# Shaping a minibinder against a Snodgrassella peptidase domain

The target is a peptidase S24/S26A/S26B/S26C domain-containing protein from Snodgrassella, and the sequence used may be one domain of it.

Target sequence: MIPIYETNQENQLIDLQQYLIRNQPATIAVRCGNESMRDAGISTGDILIIDRSIEAQNGNVVMADIGNAFTIRRLVLINGISWLNSDNSATSFDNYAFQPDKDMAIIGVVTFVIKAVR

Starting minibinder, 67 residues: MYYVFFFDEDFRHLVEFKVRDAREIERAEEEAERFFRRRGLRLAFIVVSTNEQYARLLRELLRRRAQ

Folding the sequences together gives this model.
Amino acid sequence: MIPIYETNQENQLIDLQQYLIRNQPATIAVRCGNESMRDAGISTGDILIIDRSIEAQNGNVVMADIGNAFTIRRLVLINGISWLNSDNSATSFDNYAFQPDKDMAIIGVVTFVIKAVR
Amino acid sequence: MYYVFFFDEDFRHLVEFKVRDAREIERAEEEAERFFRRRGLRLAFIVVSTNEQYARLLRELLRRRAQ
């Protein structure tokens, strides 16, 4: 596997999550609290950059308000119904039929996942 | 398609890989770690996007920081 892009920059240290937020006005950062999207490369402790200005499409990972909680799921169209699906083959998590008339809303689309290496 | 950016601890150096599957991100991380280690650097942060426009945006923001 060969890198497609690399750079060497001697500029000052930058907080990447604040930088991404400041340069994208409808963008927020949230910390992922569980493993529901592990197979999409999202794990507990990751910082998710959420763009609130993007209309979510089939296949996007989104932050959603499900009435009593915020959750991170994949938006999937199944049989004319939108679903908020988990993506973890090792552990079962709830999926939700997206019902906007029951105080559910898509907050925004996950555009970046930031991981700290240990 | 996953656009995977690997950074050192100061966000001064990056290597980007493009992989088709999230399971390949671990392999890309191993390559990036070797890349940084050969240069005396430590791999510290990983940034992932599934969208080419977001990857282009990140690259542009990083170029503006260098100026």
């Amino acid at each position: 596997m060969i890198p497609i892009y690399e750079t060497n920059q001697e500029n000052q240290l930058i907080d990447l999550q604040q930088y991404l937020i400041r340069n994208q006005p409808a963008t927020i950062a949230v910390r992922c609290g569980n493993e529901s999207m592990r197979d999409a490369g999202i794990s507990t402790g990751d910082i998710l950059i959420i763009d609130r200005s993007i209309e979510a499409q089939n296949g996007n990972v989104v932050m959603a308000d499900i009435g009593n909680a915020f959750t991170i799921r994949r938006l999937v169209l199944i049989n004319g119904i939108s679903w908020l699906n988990s993506d973890n083959s090792a552990t079962s998590f709830d999926n939700y039929a997206f019902q906007p008339d029951k105080d559910m809303a898509i907050i925004g689309v996950v555009t970046f996942v930031i991981k700290a290496v240990r | 398609m996953y656009y995977v950016f690997f950074f050192d601890e100061d966000f001064r150096h990056l290597v980007e890989f493009k992989v088709r599957d999230a399971r390949e991100i671990e392999r890309a991380e191993e390559e990036a770690e070797r890349f940084f280690r050969r240069r005396g650097l430590r791999l510290a942060f990983i940034v992932v996007s599934t969208n080419e426009q977001y990857a282009r945006l990140l690259r542009e923001l990083l170029r503006r920081r260098a100026q």

The site includes the target strand T111–A116, the following V117, and a helical patch bearing L16, Y19 and L20. The binder's third strand pairs with this target strand, while its second helix lies against the patch.

All structures and changes in binding described here are predicted, not measured. Each trial modifies the best design so far, called the reference. Target residues are labelled as such; all others are the binder's.

## Trial 1: K18I/R42W/R63P

K18, on the second strand, rests against target I4. Loop residue R42 grazes target V117, and second-helix R63 grazes target Q9. Predicted binding is essentially unchanged, so the reference stays. I18 keeps its predecessor's contact, W42 finds no lasting partner, and P63 meets target Q12.

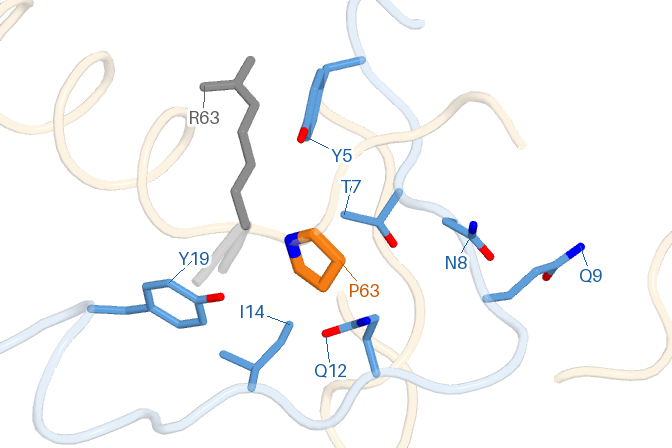
R63P near target Q9 and Q12, with the old side chain gray, the new one orange and target residues blue. Each close-up shows one of several predicted models, with close polar atoms joined by dashes; some don't hold up in repeat predictions, and the text doesn't count them.

## Trial 2: E24D/L57F/L61H

First-helix E24 brushes target M1. On the second helix, L57 touches target Q24, and L61 touches target Y19 and N23. The variant scores level with the reference and is set aside. Its placement is too uncertain for contacts to be interpreted.

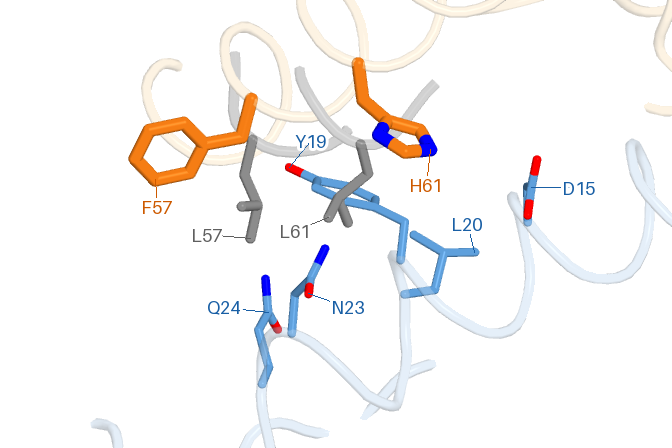
L61H and L57F beside target Y19, N23 and Q24.

## Trial 3: E29I/L61A

First-helix E29 only just reaches target V117, while L61 lies against target Y19 and N23. Predicted binding is about the same, and neither change is kept. I29 has no stable contact, but A61 still touches target Y19, suggesting that leucine's bulk is dispensable here.

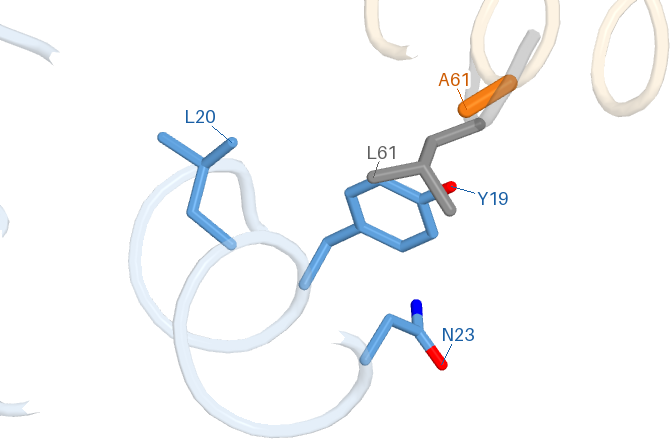
L61A beside target Y19, L20 and N23.

## Trial 4: D10R/I46A/L61A

L61A returns with changes at loop residue D10, which skims target L13 and I14, and third-strand I46, which contacts target K115 and V117. The design is predicted to bind better and becomes the reference. A46 gives up that packing but keeps its backbone hydrogen bond to target K115. E29 now reaches target V117, L58 meets target Y19, and R10 has no steady partner. A smaller residue 46 may let the binder settle closer, though its effect is not isolated.

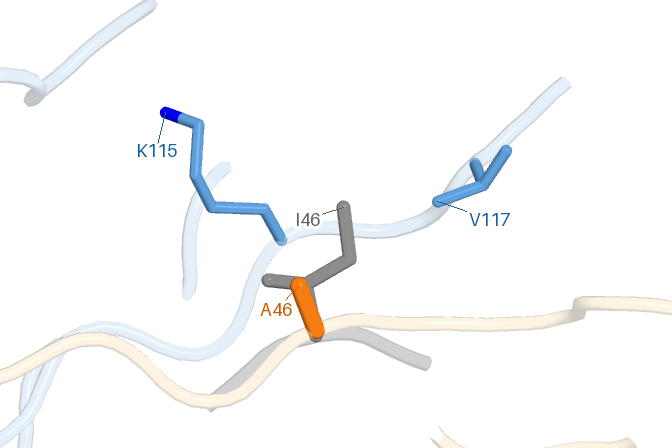
I46A beside target K115 and V117.

## Trial 5: E29I/Y54H/L62I

E29 leans on target V117. On the second helix, Y54 touches target R22, I54, T111 and F112, while L62 has no lasting contact. The result is a predicted gain, and all three changes carry forward. I29 stays on target V117, H54 retains target T111 and F112, and I62 reaches target Y19. Isoleucine plausibly suits a valine neighbour better than charged glutamate does, although E29I brought no evident benefit in trial 3, where it lacked that contact.

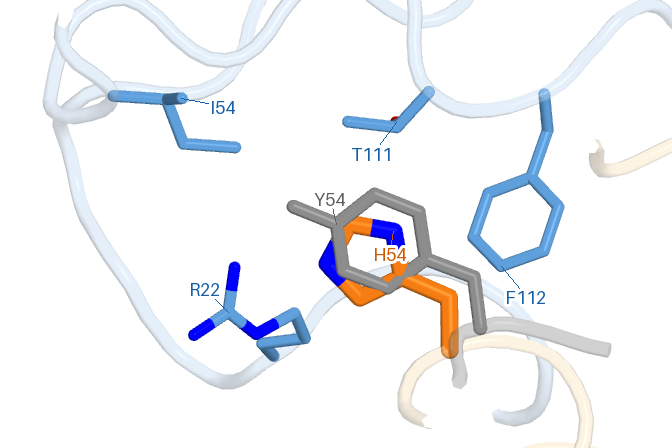
Y54H among target R22, I54, T111 and F112.

## Trial 6: R65A

Late in the second helix, R65 lies against target Y19 and hydrogen-bonds to it. Predicted binding is improved by this change alone, and it is kept. A65 still touches the tyrosine, and the binder shifts so that I25 and I29 meet target K115. Removing a long, charged side chain may allow a fit worth more than the lost hydrogen bond.

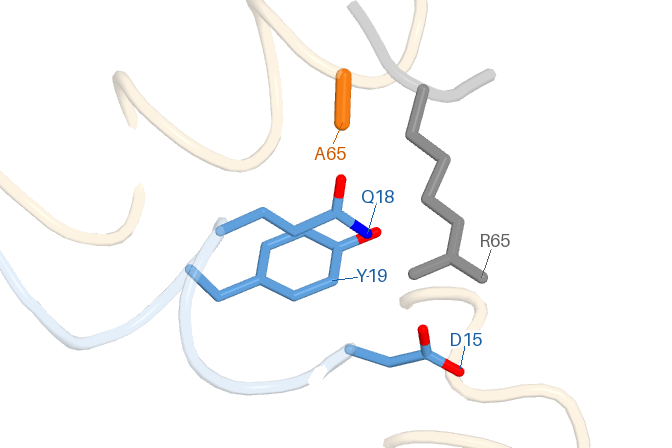
R65A near target D15, Q18 and Y19.

## Trial 7: F11Y/N51Q

Both positions are in loops: F11 contacts target Q12, D15, L16 and Y19, whereas N51 has no regular partner. The variant scores alongside the reference, which stands. Y11 retains only target L16, and Q51 grazes target G59 and N60. The contact with leucine may be the one that matters at position 11.

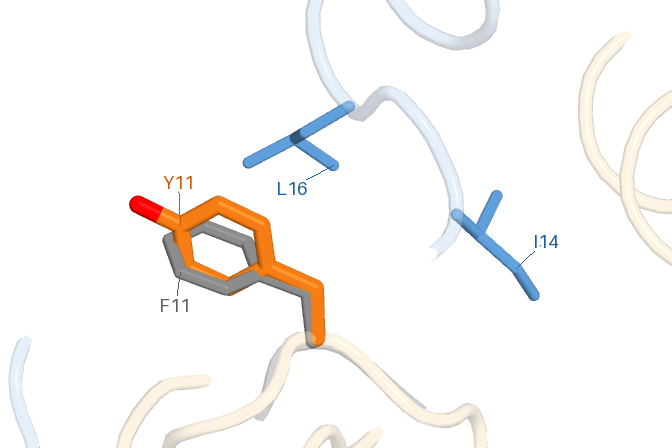
F11Y near target I14 and L16, with the old binder superimposed on the new pose.

## Trial 8: A44K

Third-strand A44 shares a backbone hydrogen bond with target V117. Predicted binding is effectively unchanged, and alanine stays. K44 makes the same bond and adds nothing, as expected of an interaction that uses only the main chain.

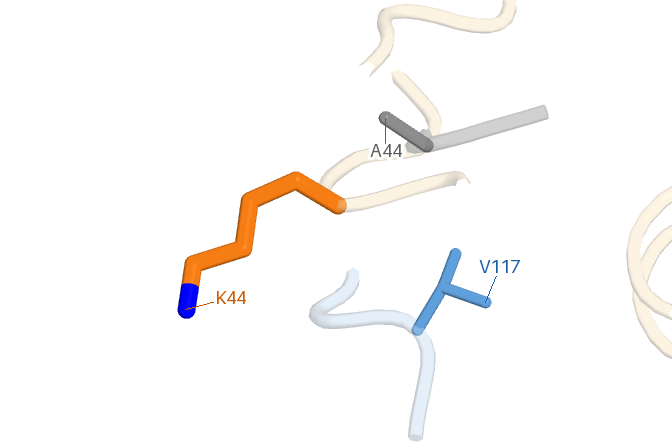
A44K beside target V117.

## Trial 9: F7V/F45I/I62L

First-strand F7 and helical I62 touch target Y19, while third-strand F45 touches target L16. This is a far poorer predicted binder and is dropped. The binder moves, with I45 still on target L16, V7 scarcely reaching it, and L62 meeting target I14. V47 loses target L20, and A65 loses target Y19. Removing two aromatic rings may leave this hydrophobic surface underfilled.

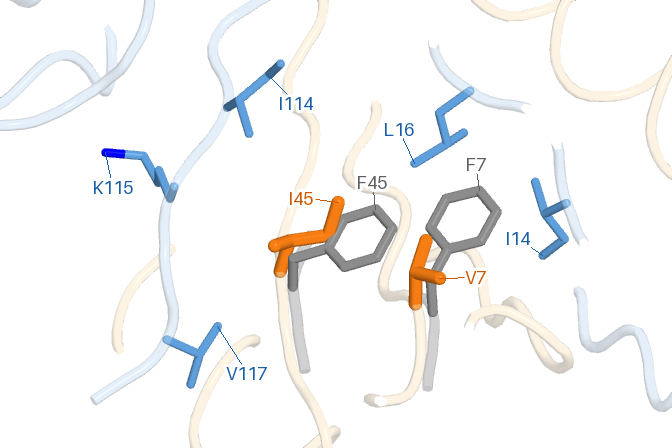
F45I and F7V near target L16 and I114, with the old binder overlaid on the new pose.

## Trial 10: L43V/S49T

Loop residue L43 rests on target V117, and third-strand S49 on target F112. The pair scores above the reference and replaces it. Both contacts survive a shift in pose, and T49 hydrogen-bonds to the backbone of target T111, as serine did in the starting design. Threonine's preference for strands may steady that bond, though V43 could also contribute.

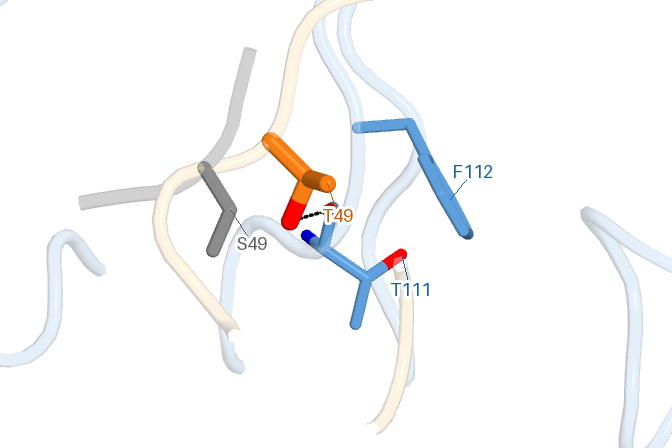
S49T beside target T111 and F112.

## Trial 11: R12L/H13W/A44I

Loop residue R12 contacts target Q12, which H13 just brushes, and A44 pairs with target V117. Predicted binding is reduced, so the changes are discarded. I44 preserves the backbone bond, but neither L12 nor W13 holds a contact. Since position 44 tolerated lysine, the loop changes may be responsible, although isoleucine cannot be cleared.

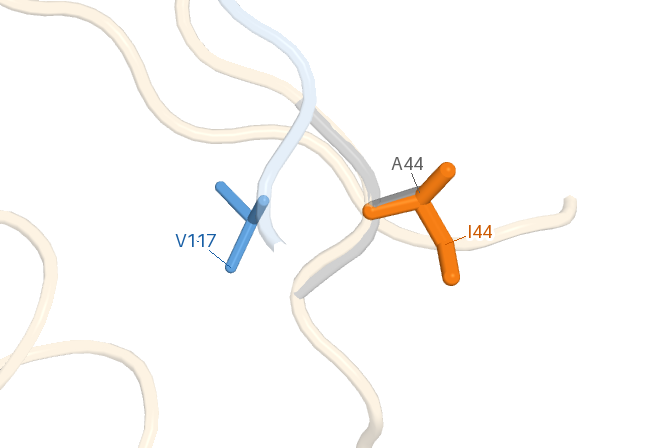
A44I beside target V117.

## Trial 12: F45W/V47F/V48Y

Along the third strand, F45, V47 and V48 touch target L16, F112 and K115, respectively. The variant is predicted to bind worse and is not kept. W45 reaches target I114 and A116, F47 meets target L20 and I114, and Y48 hydrogen-bonds to the backbone of target A40 and G41. However, the binder shifts, parting Y2 from target A40 and I25 from target K115. The larger rings may make their contacts at the expense of the surrounding fit.

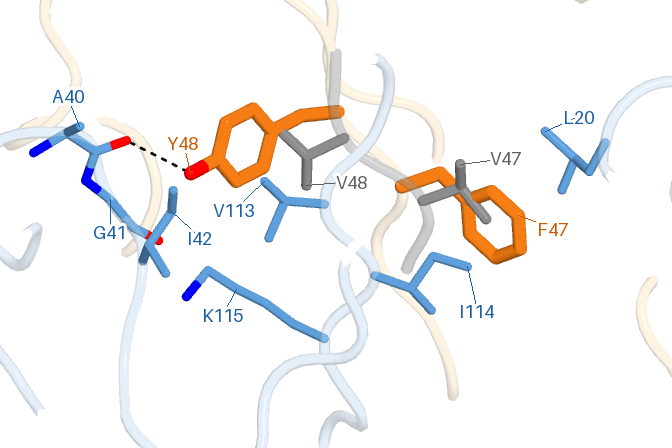
V48Y and V47F among target L20, A40, G41 and V113–K115.

## Trial 13: F11I/F45I/R64Y

F11 touches target L13 and L16 and shares a backbone bond with target I14. F45 also touches target L16, and second-helix R64 skims target Y19. The outcome is a predicted loss, leaving the reference in place. In the altered pose, I11 keeps only target L16, I45 leaves it, and Y64 has no stable partner. F45I also appears in the loss in trial 9, hinting that phenylalanine fits better there.

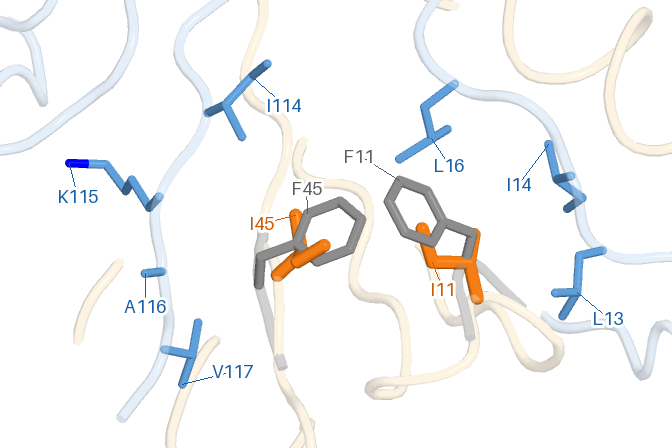
F11I and F45I near target L13, L16 and I114.

## Trial 14: V47K/L57Y/R64V

V47 sits against target F112 and L57 against target R22, while R64 grazes target Y19. The design scores far below the reference and is dropped. K47 lies against target F112 and I114, Y57 makes only glancing contacts, and V64 makes no steady ones. Both F11 and F45 lose target L16 as the binder moves. Placing a charge among hydrophobic side chains is a likely cost.

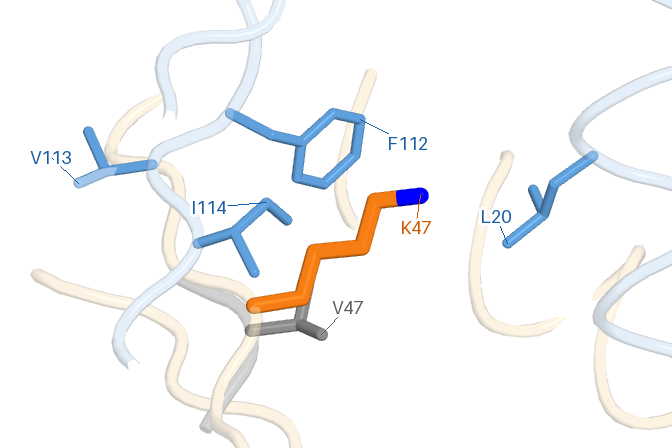
V47K among target L20, F112 and I114.

## Trial 15: A46I/V48I

A46 and V48 form backbone bonds with target K115 and V113, respectively, and V48 also leans on that lysine. Predicted binding is greatly reduced, and neither change is retained. Both bonds persist and I46 gains target V117, but the binder shifts, and Y2, I25 and I29 lose their hold on target A40, K115 and V117. Extra bulk on this face of the strand probably holds the first helix away, consistent with trial 4.

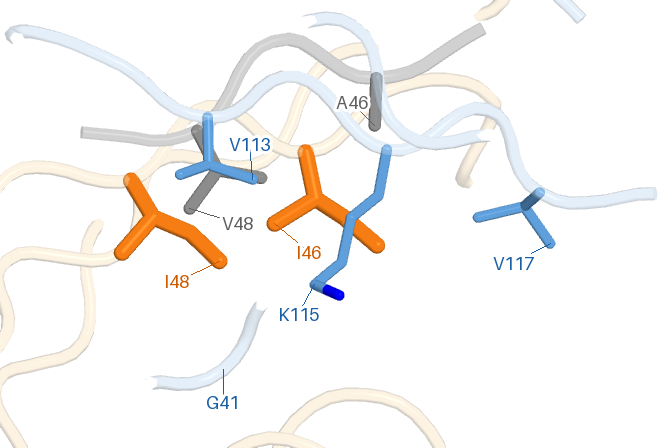
V48I and A46I beside target V113, K115 and V117.

## Trial 16: F11L/E33K

F11 contacts target L13, I14 and L16, and first-helix E33 touches target V117. This is a better predicted binder and becomes the reference. L11 keeps only target L16, while K33 retains target V117 and adds a hydrogen bond to the backbone of target R118. Lysine can donate to a backbone oxygen where glutamate cannot, which may explain the gain, but neither change is tested alone.

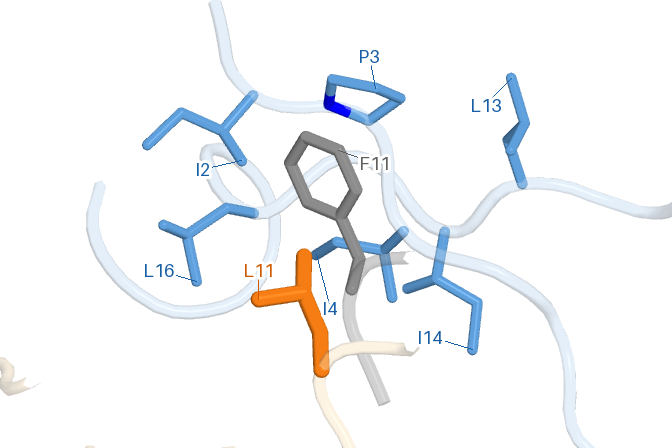
F11L near target L13, I14 and L16.

## Trial 17: V43Y/A46L/V47I

V43 touches target V117, A46 pairs with target K115, and V47 nestles among target L20, F112 and I114. The result is a large predicted loss, so the reference stands. Y43 keeps its contact and L46 presses on target K115, but the pose changes: I47 loses target I114, L11 loses target L16, and I29 loses target V117. Crowding at position 46 is again a plausible cause.

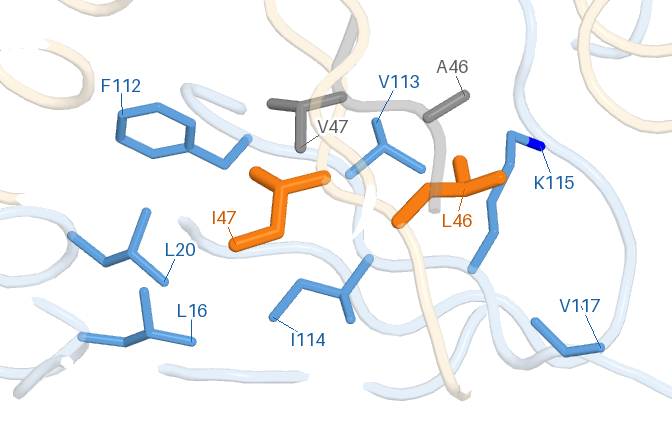
V47I and A46L among target L20, F112, I114 and K115.

## The resulting design

The best design comes from trial 16 and is predicted to bind far better than the start, with a confidently modelled interface. It carries D10R/F11L/E29I/E33K/L43V/I46A/S49T/Y54H/L61A/L62I/R65A.

Final sequence: MYYVFFFDERLRHLVEFKVRDAREIERAIEEAKRFFRRRGLRVAFAVVTTNEQHARLLREAIRRAAQ

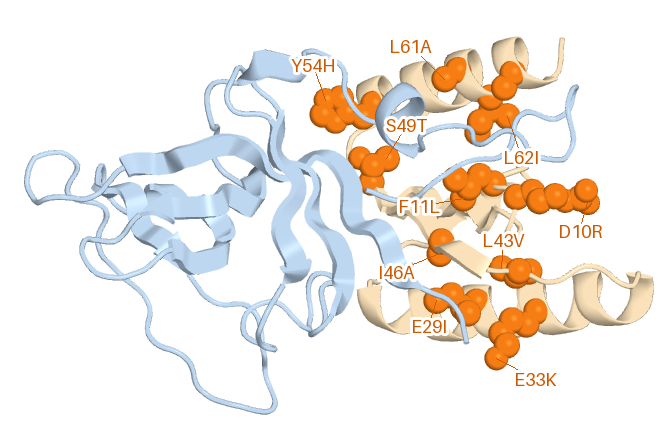
The final complex, with the target pale blue, the binder pale orange and side chains that differ from the start as orange spheres.

## What this target wants from a binder

The predictions favor a closely paired strand, with backbone bonds from binder positions 44, 46 and 48 to target V117, K115 and V113. Compact side chains suit it: alanine at 46, valine at 47 and 48, and threonine at 49 to reach the backbone of target T111.

On one flank, they favor hydrophobic I25, I29 and V43 against target K115 and V117, with a hydrogen-bond donor at 33. On the other, L11 covers target L16, H54 and L58 cover target F112, and alanines at 61 and 65 face target Y19. Only R65A shows a predicted benefit in isolation; the other preferences are inferred from grouped changes and modelled contacts.

The predictions disfavor added bulk at 46–48, a charge at 47, and combinations that replace F45. New local contacts appear to be a poor trade when they pull the rest of the binder away from the target.